Target: hydrogenase maturation factor HypA (bacterial). MHEMSIAQSIVDIVEKEMASHGVEQLKAVNISVGKWAAVVPEQLAFCFSMLTADTNMAGATLSIREVPLGYTCSGCGAEFTAGEMSIVCPRCGDTHIDLTSGRELSIESIEVAD

Starting design, an antibody Fv with heavy chain H and light chain L, each numbered sequentially: VH: QVQLQESGPGLVKPSETLSLTCTVSGGGASVGKGSWGWIRQPPGKGLEWIGSIYKGGITYYNPSLKSRVTISVDTSKNQFSLKMNSMTAADTAVYYCARLQRFISLSGPPYTEITFKYWGQGTLVTVSS VL: QSALTQPPSVSGAPGQRVAISCTGSSAYIGPDNSVHWYQQLPRTAPKLLIYGNKLRRSGVPDRFSGSQSGTSASLVITGLQPEDEADYFCQSYNDSTGITVFGTGTKVTVL

Folding the sequences together gives this model.
């Protein structure tokens, strides 16, 4: 349900952009999905393929780039990434760290089949 | 899988016209439904874009070459071609044909980008008397 | 006098990190364009490697990555392998003029 609703939103946006640019056939949609975006990439891609099967987007791939968790330390200004939630700065040990990336869910580009 | 093959003379005399053809095959590819380009590389040097022809026939050329370059499409033979007048020794290079891949960036205000996704193997053209 | 300038060469030992810069004017590297990267193995045609600054073409190992900041772009190879020894070219496209430019090229040597 969640991934299906997201996939429908992607299809609607892409359809509008295809019309605006005179695109007749789609090859791919490139999206970025943060580690903490609460989205299962494989399920999202499956929903996209289902929604596009009988359209001018048929056969197009949903290419998903996973964005790791990114942080900034308020204490020392260090910037770092982690594969998991982090609660301390690896440089100075401060616990005042801000998540600066990893929640994204955005369309980066579409690739045209012409 | 789309395949591209350059053909034409390997030797051209100074001041003469180079004529190259790229044959498009495979993957159900139609030259009329794609956008195509020519790129060259002098021996031991970098890549230089010559020009592109887009679906619908609109052409763009490298400003340094455009006075002597024409790119055209022949849909009946599934080919596109390069004609370059007034050849000199400086035009000695490997000539590649390529298929353009267009994509549209949506991460900010929309803009179109062009890459060269499929390339021919290249053909050496030597300009010598 | 290429619109896109790259270092002529970089080198590294196997397993090391190398980075290749591509710099140009705001007409070719800026908020309204992306940089694309090609690998050219000896005596072969160039192959598209990275497009849209950071997207890998299918089959490209994740040790290749790209980024763009200001009027500069970078291709990074981590865990350098002997088969990465090749020439690398950046490329940009100006949508306002329809003009494409390639960078000056960088030879990567694996020591």
């Amino acid at each position: 349900m969640h991934e299906m609703s997201i996939a429908q939103s992607i299809v609607d946006i892409v359809e509008k952009e295809m019309a605006s640019h005179g695109v007749e056939q789609l090859k791919a949609v490139n999206i970025s999905v943060g580690k903490w975006a609460a989205v299962v990439p494989e399920q999202l891609a499956f929903c996209f393929s289902m929604l596009t099967a009988d359209t001018n987007m048929a056969g197009a791939t949903l290419s998903i780039r996973e964005v790791p968790l990114g942080y900034t330390c308020s204490g020392c200004g260090a910037e770092f990434t982690a594969g998991e939630m982090s609660i301390v700065c690896p440089r100075c040990g401060d616990t005042h760290i801000d998540l600066t990336s990893g929640r994204e869910l955005s369309i980066e580009s579409i690739e045209v089949a012409d | 899988q789309v395949q591209l093959q350059e053909s034409g003379p390997g030797l051209v005399k100074p001041s003469e016209t180079l004529s190259l053809t790229c044959t498009v095959s495979g993957g159900g590819a139609s030259v009329g439904k794609g956008s195509w380009g020519w790129i060259r590389q002098p021996p031991g040097k970098g890549l230089e874009w010559i020009g592109s022809i887009y679906k619908g026939g609109i052409t763009y050329y490298n400003p340094s070459l455009k006075s002597r370059v024409t790119i055209s499409v022949d849909t009946s033979k599934n080919q596109f071609s390069l004609k370059m007048n007034s050849m000199t020794a400086a035009d000695t290079a490997v000539y590649y044909c390529a298929r353009l891949q267009r994509f549209i960036s949506l991460s900010g205000p929309p803009y179109t980008e062009i890459t060269f996704k499929y390339w021919g193997q290249g053909t050496l053209v030597t300009v010598s008397s | 006098q290429s619109a896109l300038t790259q270092p002529p060469s970089v080198s590294g030992a196997p397993g090391q990190r190398v980075a290749i810069s591509c710099t140009g004017s705001s007409a070719y590297i800026g908020p309204d364009n992306s940089v694309h990267w090609y690998q050219q193995l000896p005596r072969t045609a160039p192959k598209l490697l990275i497009y849209g600054n950071k997207l890998r073409r299918s089959g490209v190992p994740d040790r290749f990555s790209g980024s763009q900041s200001g009027t500069s772009a970078s291709l990074v190879i981590t865990g350098l392998q002997p088969e990465d020894e090749a020439d690398y070219f950046c490329q940009s496209y100006n949508d306002s003029t329809g003009i494409t430019v390639f960078g000056t090229g960088t030879k990567v040597t694996v020591l």

The structures and the effects on binding described here are all computed, and no experiment has confirmed any of them.

### R to Q at H:102 with F to W at H:103

The first mutant carries two neighbouring mutations in CDR-H3, R to Q at position H:102 and F to W at position H:103. Together they are predicted to impair binding, and the starting design remains the incumbent. There, H:R102 pairs with target V112 backbone to backbone, rests against V112 and forms a salt bridge with target D114, while H:F103 lies against target S109 and E111. The mutant's interface is too uncertain to read new contacts from it. Q is neutral and cannot replace the salt bridge, which may contribute to the loss, but the larger W changes at the same time and the two effects cannot be separated.

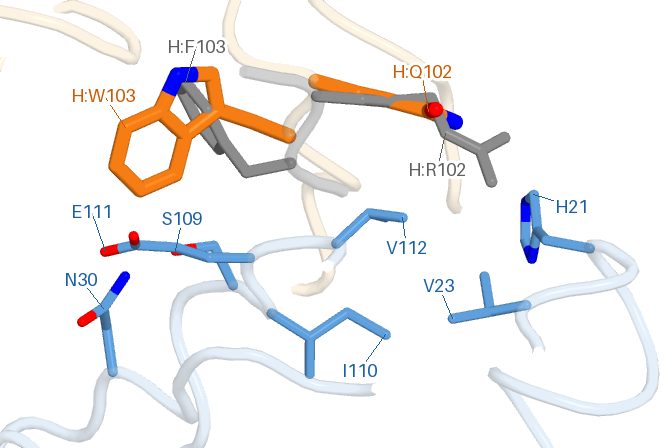
H:R102 to Q and H:F103 to W, with the old side chains in gray, the new ones in orange and target residues H21, V23, N30, S109, I110, E111 and V112 in blue. In every panel, a dashed line is a polar contact in that particular model; a bond that most other predictions lack is treated as absent in the text.

### F to Y at H:103

This mutant changes F to Y at position H:103 in CDR-H3, leaving R at H:102. It is predicted to improve binding and becomes the incumbent. The listed contacts do not change: the ring lies against target S109 and E111 before and after. What differs is the hydroxyl group of Y, which makes the side chain more polar. A plausible inference is that an aromatic ring with some polarity suits these two polar neighbours better than a purely hydrophobic one.

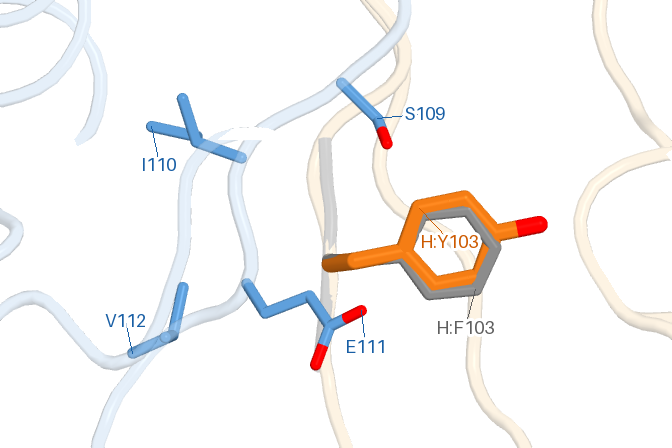
H:F103 to Y, shown with target residues S109, I110, E111 and V112.

### S to K at H:35 with I to Q at H:104

Two mutations are combined here: S to K at position H:35 in CDR-H1 and I to Q at position H:104 in CDR-H3. The pair is predicted to impair binding severely, so neither is kept. In the incumbent, H:S35 makes only marginal contact with target D114. H:I104 does more, resting against target H21 and I110 and pairing with I110 through the backbone. No replacement contacts can be read with confidence. Exchanging a hydrophobic side chain for a polar one beside I110 is a likely cost, though the added lysine at H:35 may also matter.

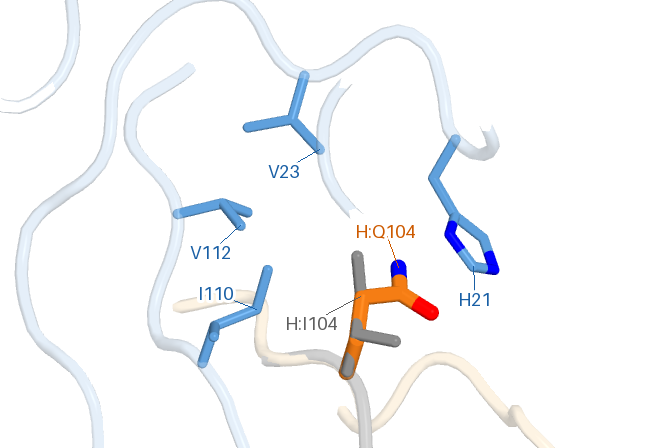
H:I104 to Q, shown with target residues H21, V23, I110 and V112.

### Q to E at H:101

In this mutant, Q becomes E at position H:101 in CDR-H3, a single mutation that swaps a neutral side chain for a negatively charged one of similar size. Binding is predicted to be strongly impaired, and the incumbent keeps its Q. That side chain hydrogen-bonds to target K27 and to the backbone of target V112. The predicted placement of E is too uncertain to show what becomes of these bonds. Opposite charge near K27 might have been expected to help, so the known contacts do not explain the size of the loss.

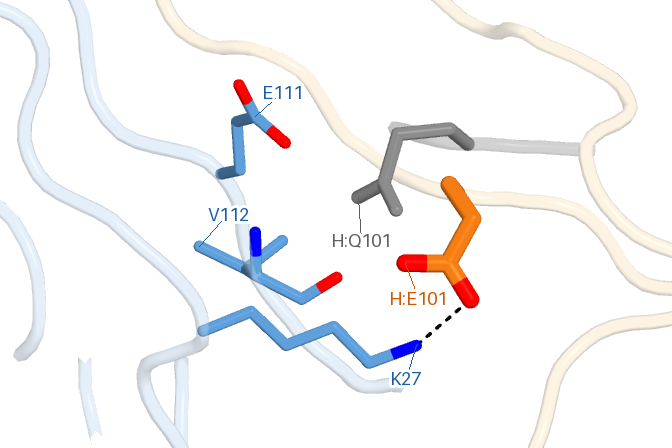
H:Q101 to E, shown with target residues K27, E111 and V112.

### Y to D at L:51

The mutation is Y to D at position L:51, a light-chain framework residue. It leaves predicted binding about unchanged, and Y is retained. L:Y51 hydrogen-bonds to target N30 and E111 and lies against E111; L:D51 has no stable target contact. Other residues shift. H:K55 now rests against target D114, the backbone of L:N53 hydrogen-bonds to target S109, and L:K54 moves away from target R65 to form a salt bridge with E111. H:Y103, meanwhile, loses its contact with S109. These gains may offset the losses.

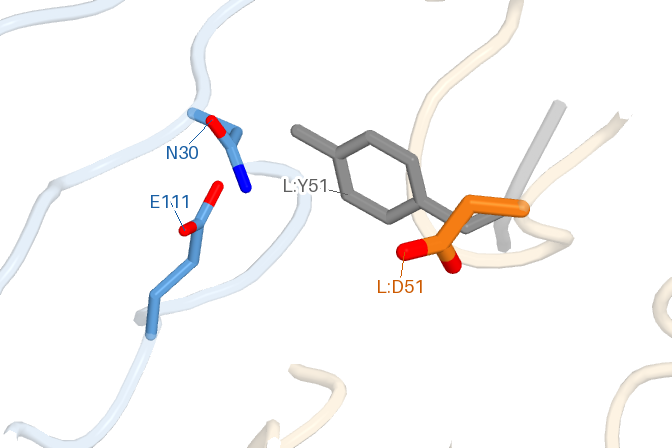
L:Y51 to D, shown with target residues N30 and E111.

### R to N at H:102

This mutant returns to position H:102 in CDR-H3, now with R to N as the only mutation. Predicted binding falls sharply, and R stays in the incumbent. As before, H:R102 contributes a backbone pairing and side-chain contact with target V112, plus a salt bridge with target D114. The contacts of N cannot be read reliably. Because N is shorter and uncharged, it cannot supply the same salt bridge, which is a reasonable inference for at least part of the loss.

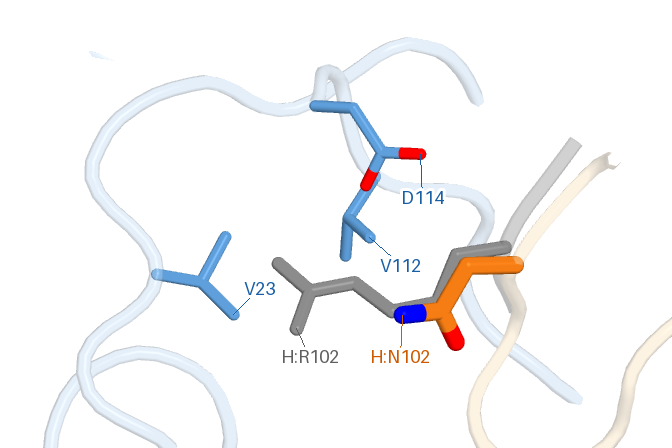
H:R102 to N, shown with target residues V23, V112 and D114.

### K to D at H:117

At position H:117, near the end of CDR-H3, K is replaced by D, which reverses the charge. The mutant is predicted to impair binding and is set aside. In the incumbent, H:K117 sits close to target K27, a neighbour of like charge, so a negative residue might seem the better choice. The prediction does not bear this out, and the position of D is too uncertain to show why. The one listed contact does not explain the result.

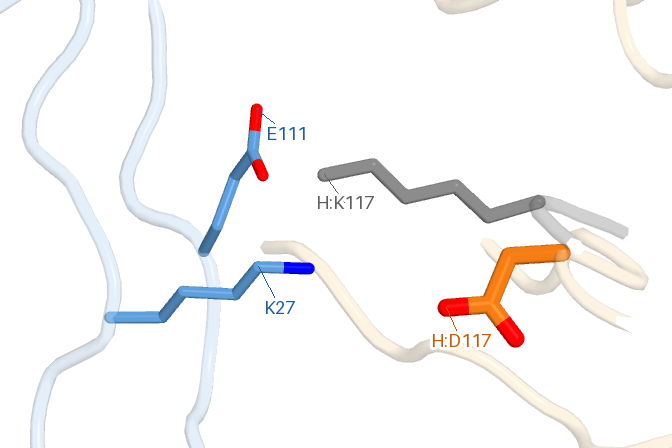
H:K117 to D, shown with target residues K27 and E111.

### K to R at H:117 with Y to K at L:51

Here K to R at position H:117 in CDR-H3 is joined by Y to K at position L:51 in the light-chain framework. The double mutant is predicted to impair binding, and both original residues remain. The first mutation keeps the positive charge near target K27; the second removes the ring that hydrogen-bonds to target N30 and E111 and lies against E111. Neither new side chain has a reliable predicted placement. The contacts therefore do not show which mutation is responsible, or whether both are.

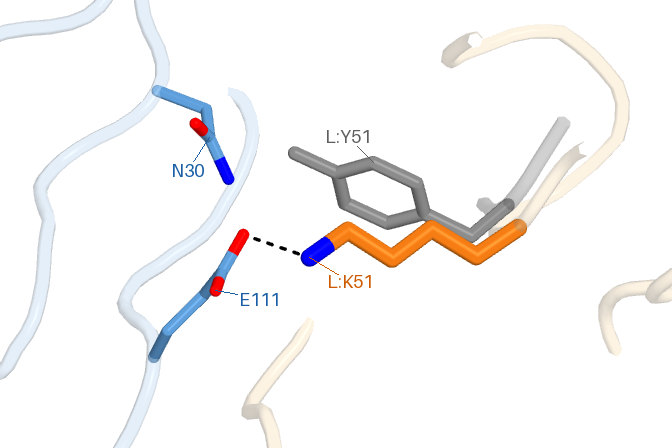
L:Y51 to K, shown with target residues N30 and E111.

### L to F at L:55

The single mutation L to F at position L:55 lies in CDR-L2. It is predicted to improve binding and is carried forward in a new incumbent. L:L55 touches only target N30, whereas L:F55 reaches N30, I31, R65 and E108. The larger aromatic side chain probably helps by covering more of the target surface. Elsewhere, H:K55 gains a hydrogen bond to the backbone of target D114 and rests against that residue, and H:K117 forms a salt bridge with target E111. In exchange, H:Y103 loses contact with S109, and L:Y51 no longer lies against E111.

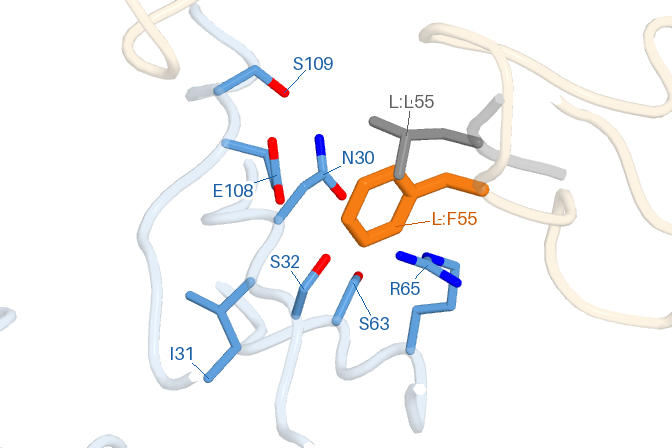
L:L55 to F, shown with target residues N30, I31, S32, S63, R65, E108 and S109.

### R to S at H:102 with K to R at L:54

This mutant combines R to S at position H:102 in CDR-H3 with K to R at position L:54 in CDR-L2. It is predicted to impair binding, and neither mutation is adopted. In the current incumbent, H:R102 no longer shows the salt bridge with target D114, but still contacts V112 through backbone and side chain. S keeps only the backbone pairing. L:K54 touches target R65 and E108 and forms a salt bridge with E108; R retains the contact with like-charged R65 but loses E108. Lost contact at either site could contribute.

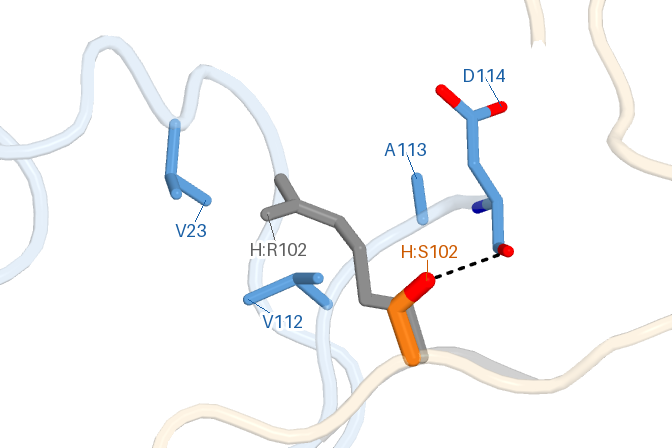
H:R102 to S, shown with target residues V23, V112, A113 and D114.

### Y to D at H:103

Y to D at position H:103 in CDR-H3 is the only mutation in this mutant. Predicted binding is about the same, and the incumbent keeps Y. H:Y103 rests against target E111; D also touches E111, but places a like charge beside it. Other contacts disappear as well: H:K55 against target D114, the salt bridge from H:K117 to E111, and L:Y51 against target N30. On this evidence a decline might be expected, so the contacts do not explain why the prediction holds steady.

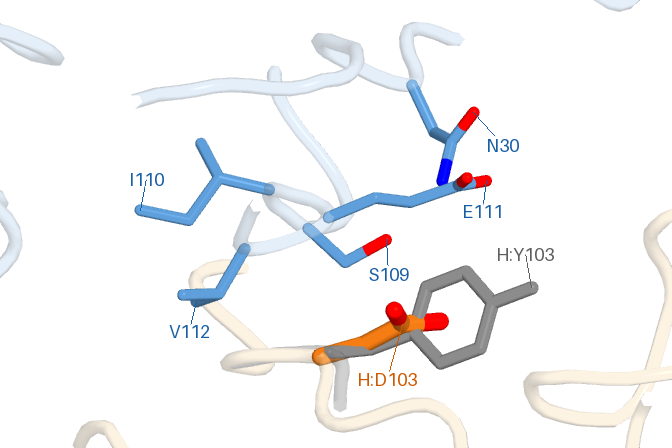
H:Y103 to D, shown with target residues N30, S109, I110, E111 and V112.

### R to M at H:102 with S to H at H:107

Two CDR-H3 mutations are made together, R to M at position H:102 and S to H at position H:107. This combination is predicted to impair binding, leaving the incumbent unchanged. H:M102 keeps both the backbone pairing and the side-chain contact with target V112, though it lacks the positive charge of R. At H:107, S pairs with target E108 through the backbone, while H makes only slight contact with that residue. The lost pairing may be part of the cost, but the mutant does not isolate it.

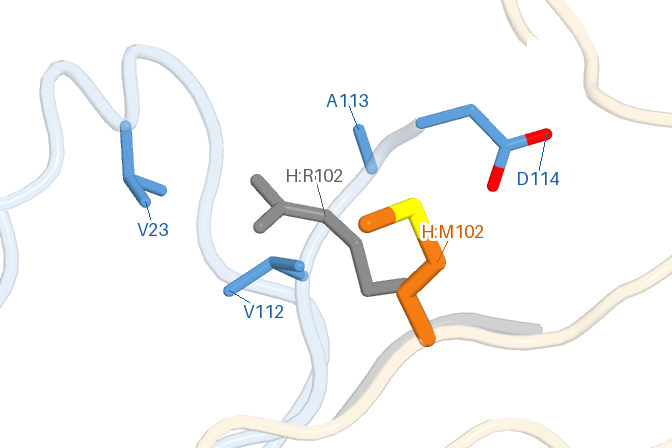
H:R102 to M, shown with target residues V23, V112, A113 and D114.

### K to Y at L:54

In CDR-L2, K is changed to Y at position L:54, next to the F already carried at L:55. The mutation is predicted to improve binding, and this mutant is the new incumbent. L:K54 has mixed surroundings: it forms a salt bridge with target E108 but also sits near target R65, which has the same charge. L:Y54 gives up its contacts with E108 and rests against R65 alone. Removing the like-charge repulsion while keeping contact with R65 may outweigh the lost salt bridge.

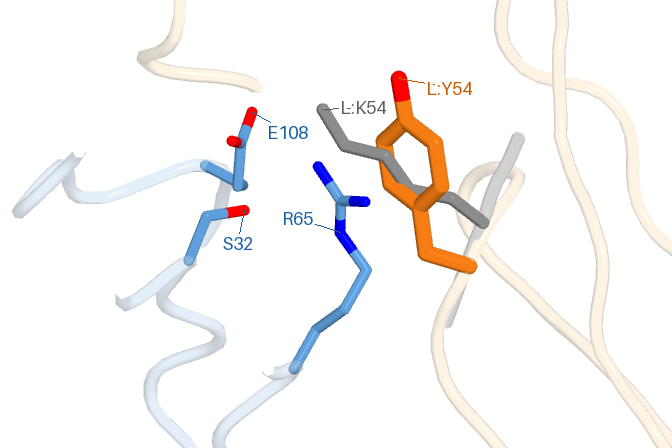
L:K54 to Y, shown with target residues S32, R65 and E108.

### P to K at H:110 with Y to G at L:51

The mutations are P to K at position H:110 in CDR-H3 and Y to G at position L:51 in the framework. As a pair they are predicted to impair binding, and both are dropped. H:P110 rests against target H21; K instead forms a salt bridge with target E17. L:Y51 hydrogen-bonds to and lies against target N30, contacts that G cannot make without a side chain. H:Y103 gains a hydrogen bond to target E111 and H:S107 one to E108, but H:Q101 loses its contacts with K27 and E111, and H:K117 its salt bridge with E111. The new charge pair evidently does not compensate in the prediction.

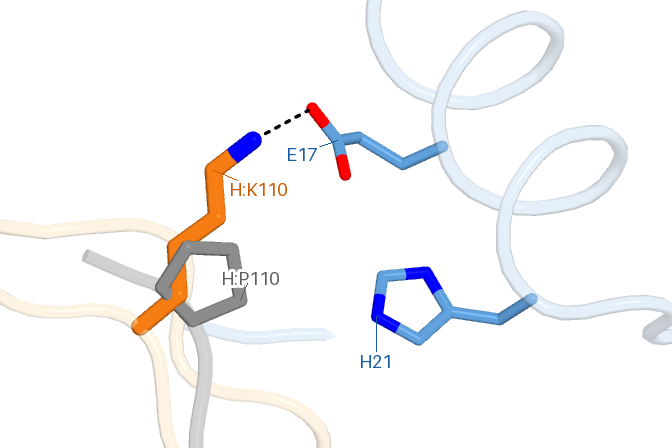
H:P110 to K, shown with target residues E17 and H21.

### Y to K at H:103 with Y to N at L:51

Both mutations replace a tyrosine: Y to K at position H:103 in CDR-H3 and Y to N at position L:51 in the framework. Predicted binding is greatly impaired, and the incumbent stands. H:K103 touches target S109 as well as E111, and L:N51 exchanges its N30 contacts for a hydrogen bond to E111. The losses lie further away: the hydrogen bond from H:Q101 to target K27, the contact of H:L106 with target I107, and the salt bridge from H:K117 to E111. These may explain the decline, but not which mutation causes it.

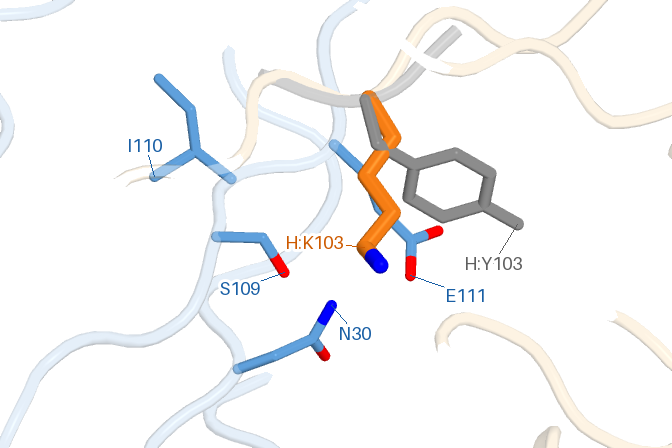
H:Y103 to K, shown with target residues N30, S109, I110 and E111.

### S to K at H:107 with E to Y at H:113

This mutant joins S to K at position H:107 and E to Y at position H:113, both in CDR-H3. The pair is predicted to improve binding, and both mutations enter the incumbent. H:K107 retains the backbone pairing with target E108 and adds a salt bridge to it, as suits a positive side chain beside a negative one. H:E113 has no stable target contact, whereas Y hydrogen-bonds to target S109 and lies against it. Each change adds contacts, but their separate contributions remain unknown.

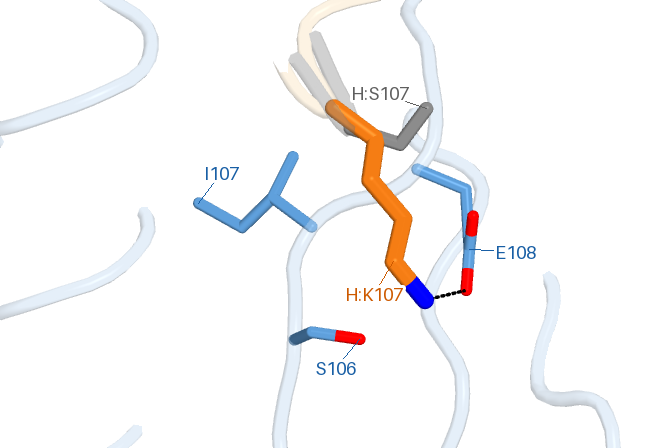
H:S107 to K, shown with target residues S106, I107 and E108.

### V to I at H:31

V to I at position H:31 in CDR-H1 enlarges a hydrophobic side chain slightly. Binding is predicted to stay about the same, and V is kept. Neither residue has a stable target contact, which fits the small effect. The one listed change is elsewhere, where the backbone of H:S35 loses its hydrogen bond to target D114.

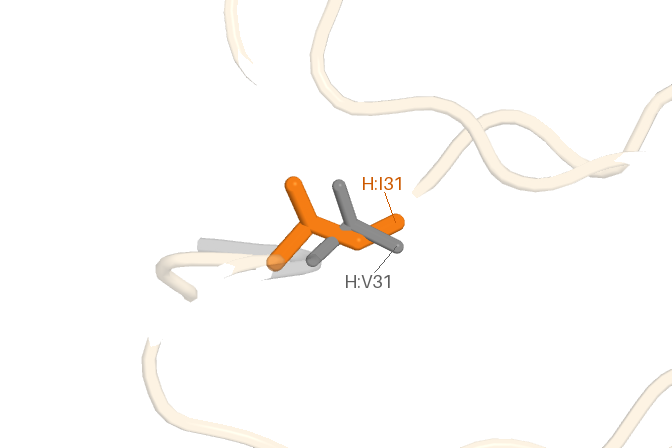
H:V31 to I, with no target residue close enough to be drawn.

### The final design

The overall best is the incumbent that carries Y at H:103, K at H:107, Y at H:113, Y at L:54 and F at L:55. It is predicted to bind far better than the starting design, with a confidently modelled interface.

Final design: VH: QVQLQESGPGLVKPSETLSLTCTVSGGGASVGKGSWGWIRQPPGKGLEWIGSIYKGGITYYNPSLKSRVTISVDTSKNQFSLKMNSMTAADTAVYYCARLQRYISLKGPPYTYITFKYWGQGTLVTVSS VL: QSALTQPPSVSGAPGQRVAISCTGSSAYIGPDNSVHWYQQLPRTAPKLLIYGNYFRRSGVPDRFSGSQSGTSASLVITGLQPEDEADYFCQSYNDSTGITVFGTGTKVTVL

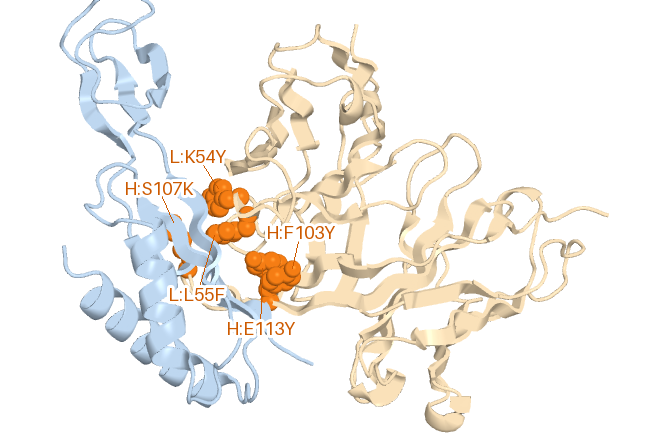
The whole final complex, with the target in pale blue, the binder in pale orange and the side chains that differ from the start as orange spheres.

### What this target favours in a binder

The predictions favour a CDR-H3 that runs along target residues 107 to 112, anchored by backbone pairing at E108, I110 and V112. Within it, H:101 should stay Q, since E alone is strongly unfavourable. H:102 should stay R: N fails alone, and Q, S and M all fail in pairs, although the salt bridge with D114 is not present in every incumbent. A hydrophobic residue at H:104 suits I110, but the evidence against Q is shared with another mutation.

At H:103, Y is preferred to F and D is tolerated; W and K appear only in unfavourable pairs. Next to E108 and S109, K at H:107 and Y at H:113 are favoured together. K at H:117 is worth keeping, as D is unfavourable and R is untested alone.

On the light chain, a broad aromatic F at L:55 and an uncharged aromatic Y at L:54 suit the surface around N30 and R65. Y at L:51 is a safe choice, but D does about as well there. The predictions advise against placing positive charge near R65 without a clear gain, giving up hydrophobic contact with I110, or assuming that a new salt bridge will repay the contacts lost to make it.